# Minibinder variants against an NlpC/P60-family protein

The target is an NLP/P60 protein from Alphaproteobacteria, and the sequence used may represent a single domain of it. Its site combines helix, strand and loop residues, with aromatic and aliphatic side chains lying among several arginines.

Target sequence: MHWSGGYLGLPFVALGRDRVGLDCYGLVRLVLAEERGVALPSLTEAYASMEERAEIAAALSGISAQSPWTPVARGSEQPFDIAMFSVFGRPLHLGIVVQPGLMLHVSDGHDSRIEDYRGAVWSRRLIAIYRHEALCPSS

Starting minibinder, 76 residues: MTDEELFEIAYQGAMDMYHLNIKAEDLVIFPKLDLTPEEYKKFLIFAREALKKFQEEYGVNFDKSIEYIEDLIKEL

In silico complex, binder last:
């Protein structure tokens, strides 16, 4: 069975970090921990008094073209790379690459699912693709 | 920020609401934090107009979202 099958149909919960409920960051964090042994910080304590969107934006603010993330050229993405998307003009959404063109993600109002990020809804919103340095070859 | 830039932000926000099925409450979070009070008031007016435009063009129902934005404008 493909690894992504165990992550389908999981409910969205803002600041969710387990299978009872996940936000977009929480899903990526869960997958990387379980499938590749890569640990991302939980980031739930600092944001208890913030609006839901601001909480997601704060969690994603640590993902950029610097350690532990390496930018990946479009067309060179591989499974377990993360795709970051603009919503309301900000990096507010993440998906984890299943294969080039397809991501596993979860969003408010929808259970987790595989979606084509090269389609009309997501392609124009794609900001960047990143690979965690623990998944990169030693140099 | 120019009026044209503010309208473009509002218009893209309406498009995101339409494409991603997001509520108007989320649309205003970052404009309220990032814009000056004068810019924020203009943004709300432009957001109301953008939602009306999308409702007309795409046949979607944004009545509740427009009402929410109108209530915010009244509080300024």
């Amino acid at each position: 069975m493909h690894w992504s099958g165990g992550y389908l149909g999981l409910p969205f919960v803002a600041l969710g970090r387990d299978r009872v409920g996940l936000d977009c960051y929480g899903l990526v964090r869960l997958v990387l921990a379980e499938e590749r042994g890569v640990a991302l910080p939980s980031l739930t304590e600092a944001y208890a008094s913030m609006e839901e969107r601001a909480e997601i934006a704060a969690a994603l603010s640590g993902i950029s073209a610097q350690s532990p993330w390496t930018p990946v050229a479009r067309g060179s993405e591989q499974p377990f790379d993360i795709a970051m998307f603009s919503v309301f003009g900000r990096p507010l959404h993440l998906g984890i690459v299943v294969q080039p063109g397809l991501m596993l993600h979860v969003s408010d109002g929808h259970d987790s699912r595989i979606e084509d990020y090269r389609g009309a809804v997501w392609s124009r919103r794609l900001i960047a693709i990143y690979r965690h340095e623990a998944l990169c070859p030693s140099s | 920020m120019t009026d044209e830039e503010l309208f473009e932000i509002a218009y893209q926000g309406a498009m995101d609401m339409y494409h991603l099925n997001i509520k108007a409450e989320d649309l205003v979070i970052f404009p309220k934090l990032d814009l000056t009070p004068e810019e924020y008031k203009k943004f709300l007016i432009f957001a109301r107009e953008a939602l009306k435009k999308f409702q007309e063009e795409y046949g979607v129902n944004f009545d509740k979202s427009i009402e929410y934005i109108e209530d915010l404008i009244k509080e300024l």

All structures and binding effects described here were computed, and none was measured.

In the starting model, binder helix 1 met target V87, F88, W122 and R125. Helix 2 lay against target E51, R53, A54, A57, F88, R90 and L92, and the loop between the helices also reached the site. Each mutant carried one change to the binder and was compared with the best design so far, from which it was made.

## L27I

L27I was predicted to impair binding. In helix 2, L27 had rested against target F88, whereas the isoleucine mutant could not be placed reliably on the target. Isoleucine is similarly hydrophobic but branches closer to the backbone, so side-chain shape may have mattered here. Leucine was kept.

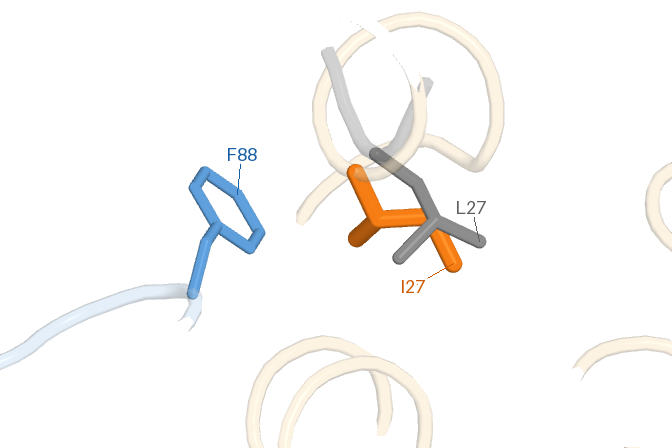
L27I beside target F88, with the old side chain in gray, the new one in orange and target residues in blue. These views use one predicted model apiece and draw its polar contacts as dashes; some don't hold up in repeat predictions, and the text doesn't count them.

## F30L

By the score, F30L was inferior to the starting design. F30, in helix 2, had spanned target R53, A54, A57, R90 and L92. The mutant's position was uncertain, so its contacts could not be compared. A smaller, nonaromatic side chain probably covered this broad patch less well, and the change was dropped.

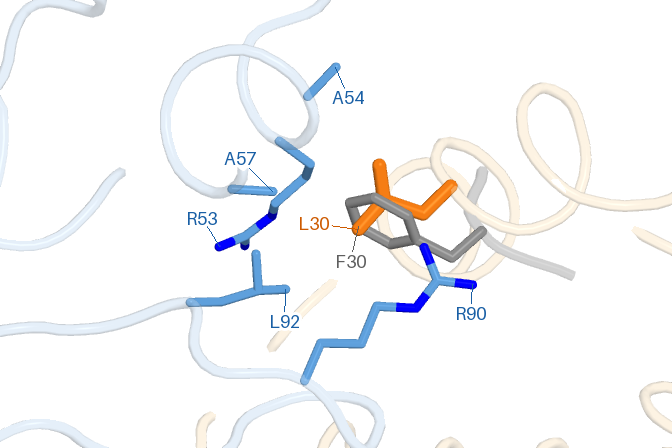
F30L with target R53, A54, A57, R90 and L92.

## F30Y

F30Y left predicted binding about the same. Tyrosine preserved the contacts with target A54, A57, R90 and L92, though not the one with R53. Set beside the leucine result, this suggested that the aromatic ring was the useful feature and that a hydroxyl was merely tolerated. F30 stayed.

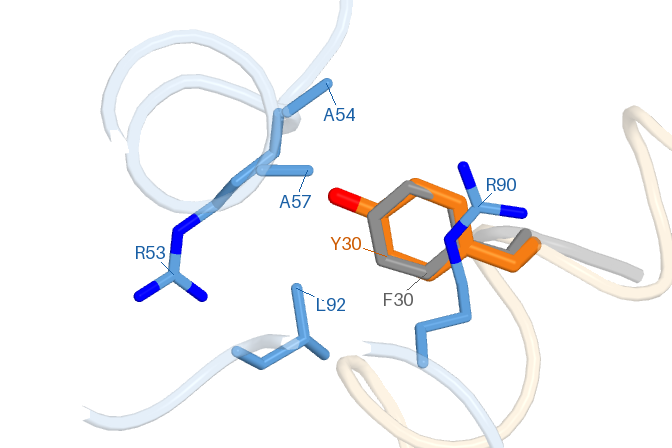
F30Y among target R53, A54, A57, R90 and L92.

## L27K

The L27K mutant was far inferior by the score. Leucine had touched target F88, but lysine yielded no dependable model of the complex. Burying a charge beside a nonpolar ring costs hydration, which may explain why lysine fared even worse than isoleucine. The starting design remained the best so far.

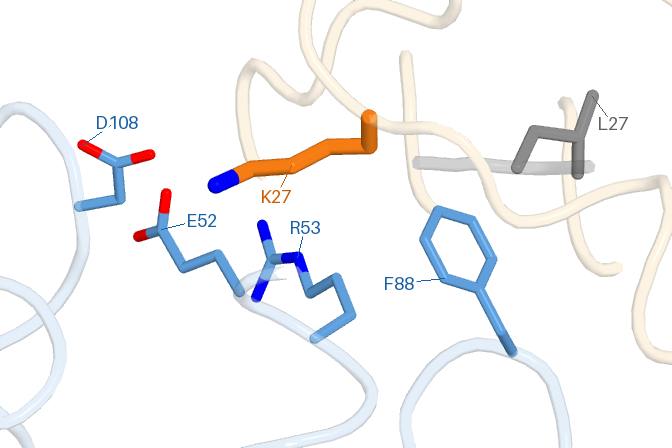
L27K laid onto the earlier design's pose, with target E52, R53, F88 and D108.

## I29E

Weaker binding was predicted for I29E. I29, in helix 2, had lain against target E51 and R53, and the mutant had no trustworthy bound arrangement. Glutamate could in principle pair with the arginine, but it would also bring a negative charge near E51 and remove nonpolar surface. Either cost might have dominated, and the change was discarded.

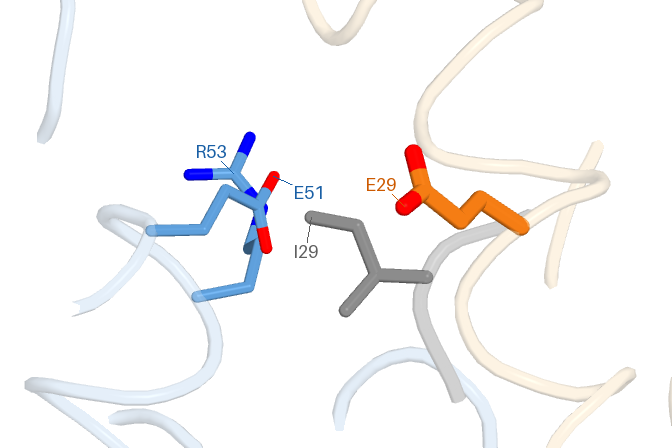
I29E next to target E51 and R53.

## I29F

I29F was predicted to improve binding. The ring kept the contacts with target E51 and R53 and extended to A54. Nearby, binder F30 traded target A54 for F88, and binder L33 reached target R90, while binder D26 stopped packing against target R53. A larger hydrophobic face plausibly seated helix 2 better. The change was carried forward.

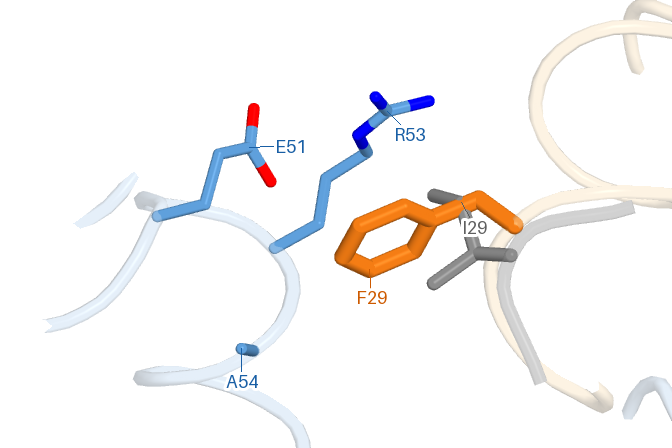
I29F with target E51, R53 and A54.

## G13V

G13V was predicted to impair binding severely. G13, in helix 1, had only grazed target F88, and with valine the complex could not be modelled with confidence. Glycine may have left room that a branched side chain blocked, either for the target's ring or within the binder's own fold. It was retained.

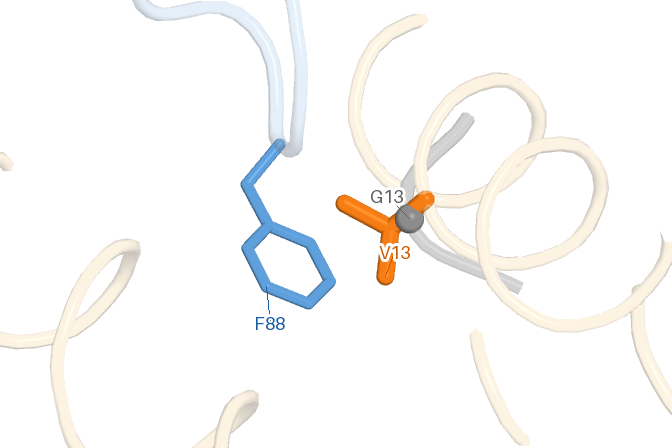
G13V near target F88.

## I22W

With I22W, the design was far superior by the score. In the best design so far, this loop residue had contacted only target F88, whereas tryptophan reached V87, F88 and L92. Binder P31 also came against F88. The broad indole probably covered the hydrophobic patch more completely than isoleucine could. I22W/I29F became the best design so far.

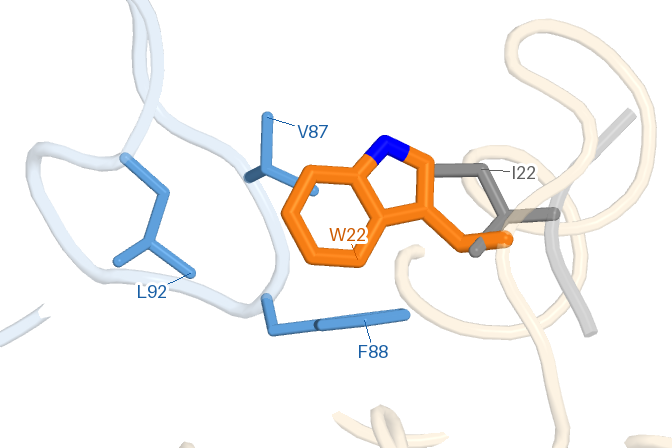
I22W with target V87, F88 and L92.

## F29Q

F29Q scored as inferior to I22W/I29F. Phenylalanine had touched target R53 and A54, but glutamine kept only R53. New contacts from binder F30 to target I56 and from binder L33 to target A54 evidently did not compensate. As with glutamate, a flexible polar side chain seemed a poor match for this position, so F29 was kept.

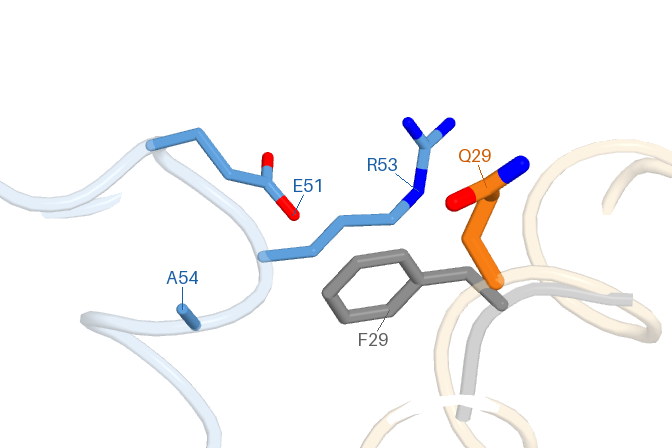
F29Q beside target E51, R53 and A54.

## Q12D

Predicted binding was essentially unchanged by Q12D. In helix 1, Q12 had made marginal contact with target R124, and aspartate formed a salt bridge with it. Ion pairs at the edge of an interface often yield little because water already solvates both partners well, which may have applied here. The change was not adopted.

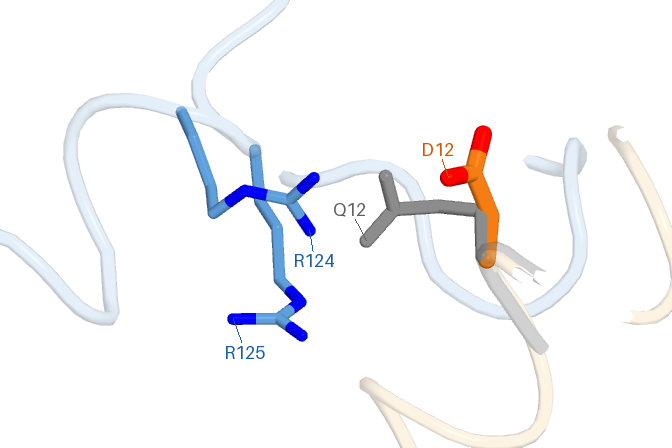
Q12D with target R124 and R125.

## L33A

A large loss of binding was predicted for L33A. L33, in helix 2, had leaned on target R90, which alanine scarcely reached. Hydrogen bonds appeared from binder Q12 to target R124 and from the binder's F30 backbone to R90, without rescuing the score. Arginine has a long aliphatic stem, and leucine's cover of it was probably valuable. L33 stayed.

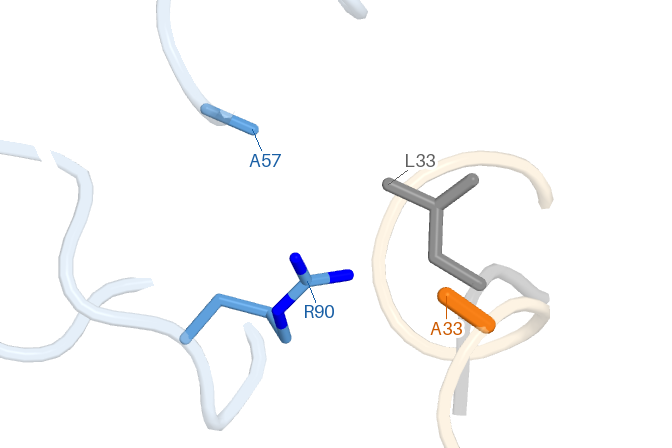
L33A near target A57 and R90.

## F29Y

F29Y was predicted to impair binding. Like glutamine, tyrosine held target R53 but lost A54. Binder E25 and D26 gained packing against R53, binder F30 exchanged target A57 for R90, and binder P31 left target F88. The hydroxyl may have shifted the ring and its neighbours, consistent with a preference for a wholly nonpolar side chain here. Phenylalanine was retained.

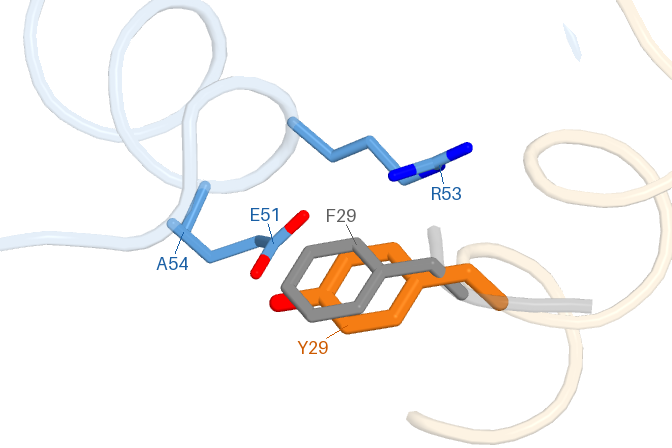
F29Y alongside target E51, R53 and A54.

## P31M

By the score, P31M was far inferior. Both proline and methionine touched target F88 from helix 2, so that contact did not explain the result. Binder L33 lost target R90, although binder D26 and F30 gained packing against target R53 and R90, respectively. Proline's constrained backbone may have set a local geometry that positioned L33. The change was dropped.

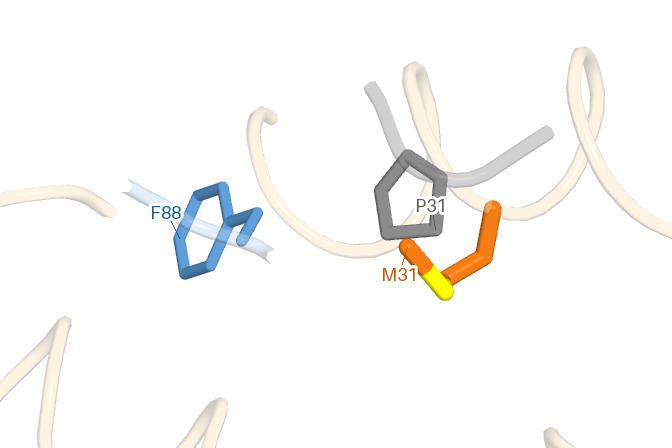
P31M next to target F88.

## M15Q

M15Q scored about level with the best design so far. M15, in helix 1, had only brushed target R125, while glutamine made a hydrogen bond to target R124. As with Q12D, an added polar contact to this arginine brought no clear predicted benefit, perhaps because it just replaced bonds to water. Methionine remained.

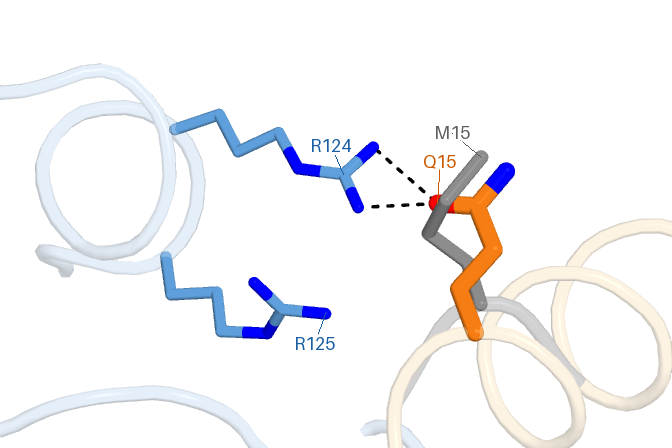
M15Q with target R124 and R125.

## H19Q

H19Q was superior by the score. Histidine, in helix 1, had rested against target V121 and R125 and hydrogen-bonded to R125. Glutamine kept only the hydrogen bond, so the contacts alone did not account for the gain. Its flexible, neutral amide may have met the arginine with better geometry. H19Q/I22W/I29F became the best design so far.

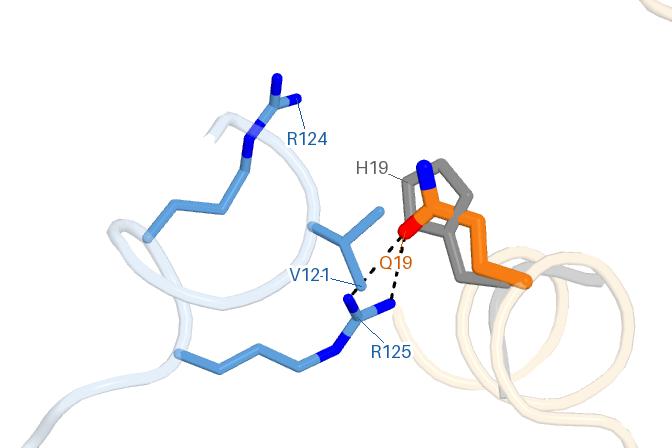
H19Q among target V121, R124 and R125.

## F30I

F30I was predicted to impair binding greatly. Isoleucine retained target R53, F88 and L92 but swapped A57 for R90, and binder F29 lost R53. Binder M15, L20 and W22 gained contacts with target R124, V87 and R53, respectively, to no avail. Together with F30L and F30Y, this pointed to a need for a flat aromatic ring, and F30 was kept.

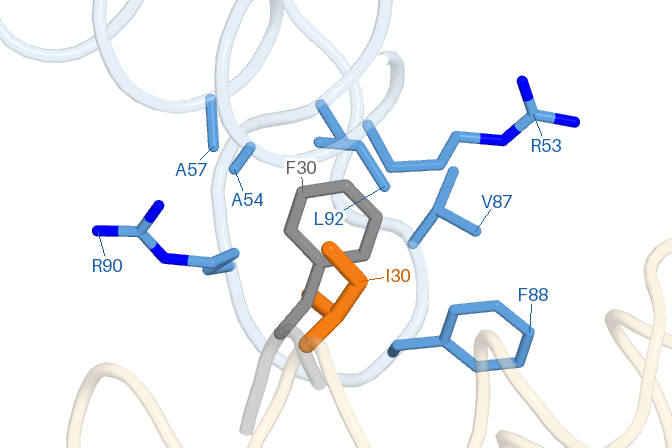
F30I with target R53, A54, A57, V87, F88, R90 and L92.

## E25R

The E25R mutant was far inferior by the score. E25, in helix 2, had been at the limit of contact with target R53, and arginine pressed against it, bringing two positive charges together. Repulsion probably outweighed the added contacts from binder L20 to target V87 and from binder F30 to target R90. Glutamate stayed.

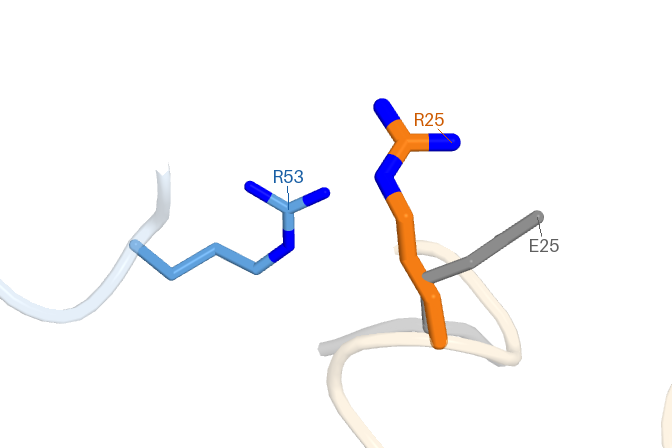
E25R beside target R53.

## D26E

D26E was predicted to impair binding sharply. Like aspartate, glutamate formed a salt bridge from helix 2 to target R53 and touched target F88, and it added packing against R53. Binder L20 and F30 gained target V87 and R90, respectively, but binder P31 lost F88. These contacts did not clearly explain so large a drop, though the longer side chain may have displaced the helix. D26 was retained.

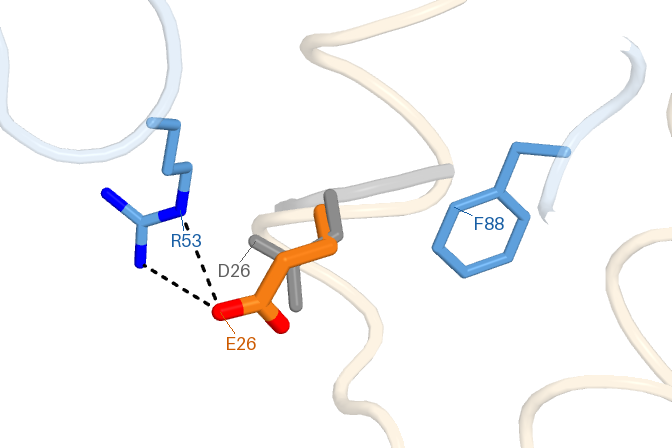
D26E with target R53 and F88.

## H19Q/I22W/I29F

The best design overall was H19Q/I22W/I29F. It was far superior to the start by the score, and its interface was predicted with confidence.

Final sequence: MTDEELFEIAYQGAMDMYQLNWKAEDLVFFPKLDLTPEEYKKFLIFAREALKKFQEEYGVNFDKSIEYIEDLIKEL

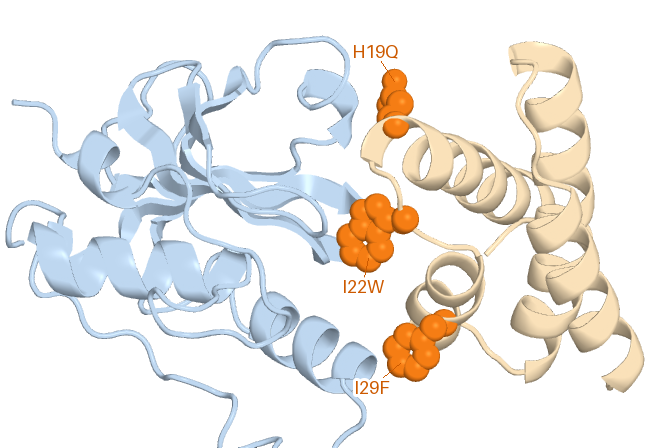
The whole final complex, with the target in pale blue, the binder in pale orange and the side chains changed by H19Q/I22W/I29F as orange spheres.

## What the predictions favor

The predictions favored a binder that surrounded target F88 and paired with the nearby arginines. In the final model, binder D16, M17, W22, D26, L27, F30 and P31 all touched F88, while binder L20 lay against target W122 and R125. Binder D16, D26 and D34 formed salt bridges with target R125, R53 and R90, respectively. Positions 16, 17, 20 and 34 were never varied, so their roles rested on modelled contacts alone.

On the binder, large rings were preferred at three positions: tryptophan at 22, phenylalanine at 29, and phenylalanine or tyrosine at 30. Leucine suited 27 and 33, and glutamine at 19 suited target R125. Glycine at 13, aspartate at 26 and proline at 31 each far outscored the single larger replacement tried.

The predictions argued against polar groups at 29, aliphatic residues at 30, isoleucine or lysine at 27, a shortened side chain at 33, and a positive charge at 25 beside target R53. Extra polar bonds to target R124 made little difference. Overall, they favored close-fitting nonpolar cover of the target's hydrophobic patch and arginine stems, with the existing salt bridges left as they were.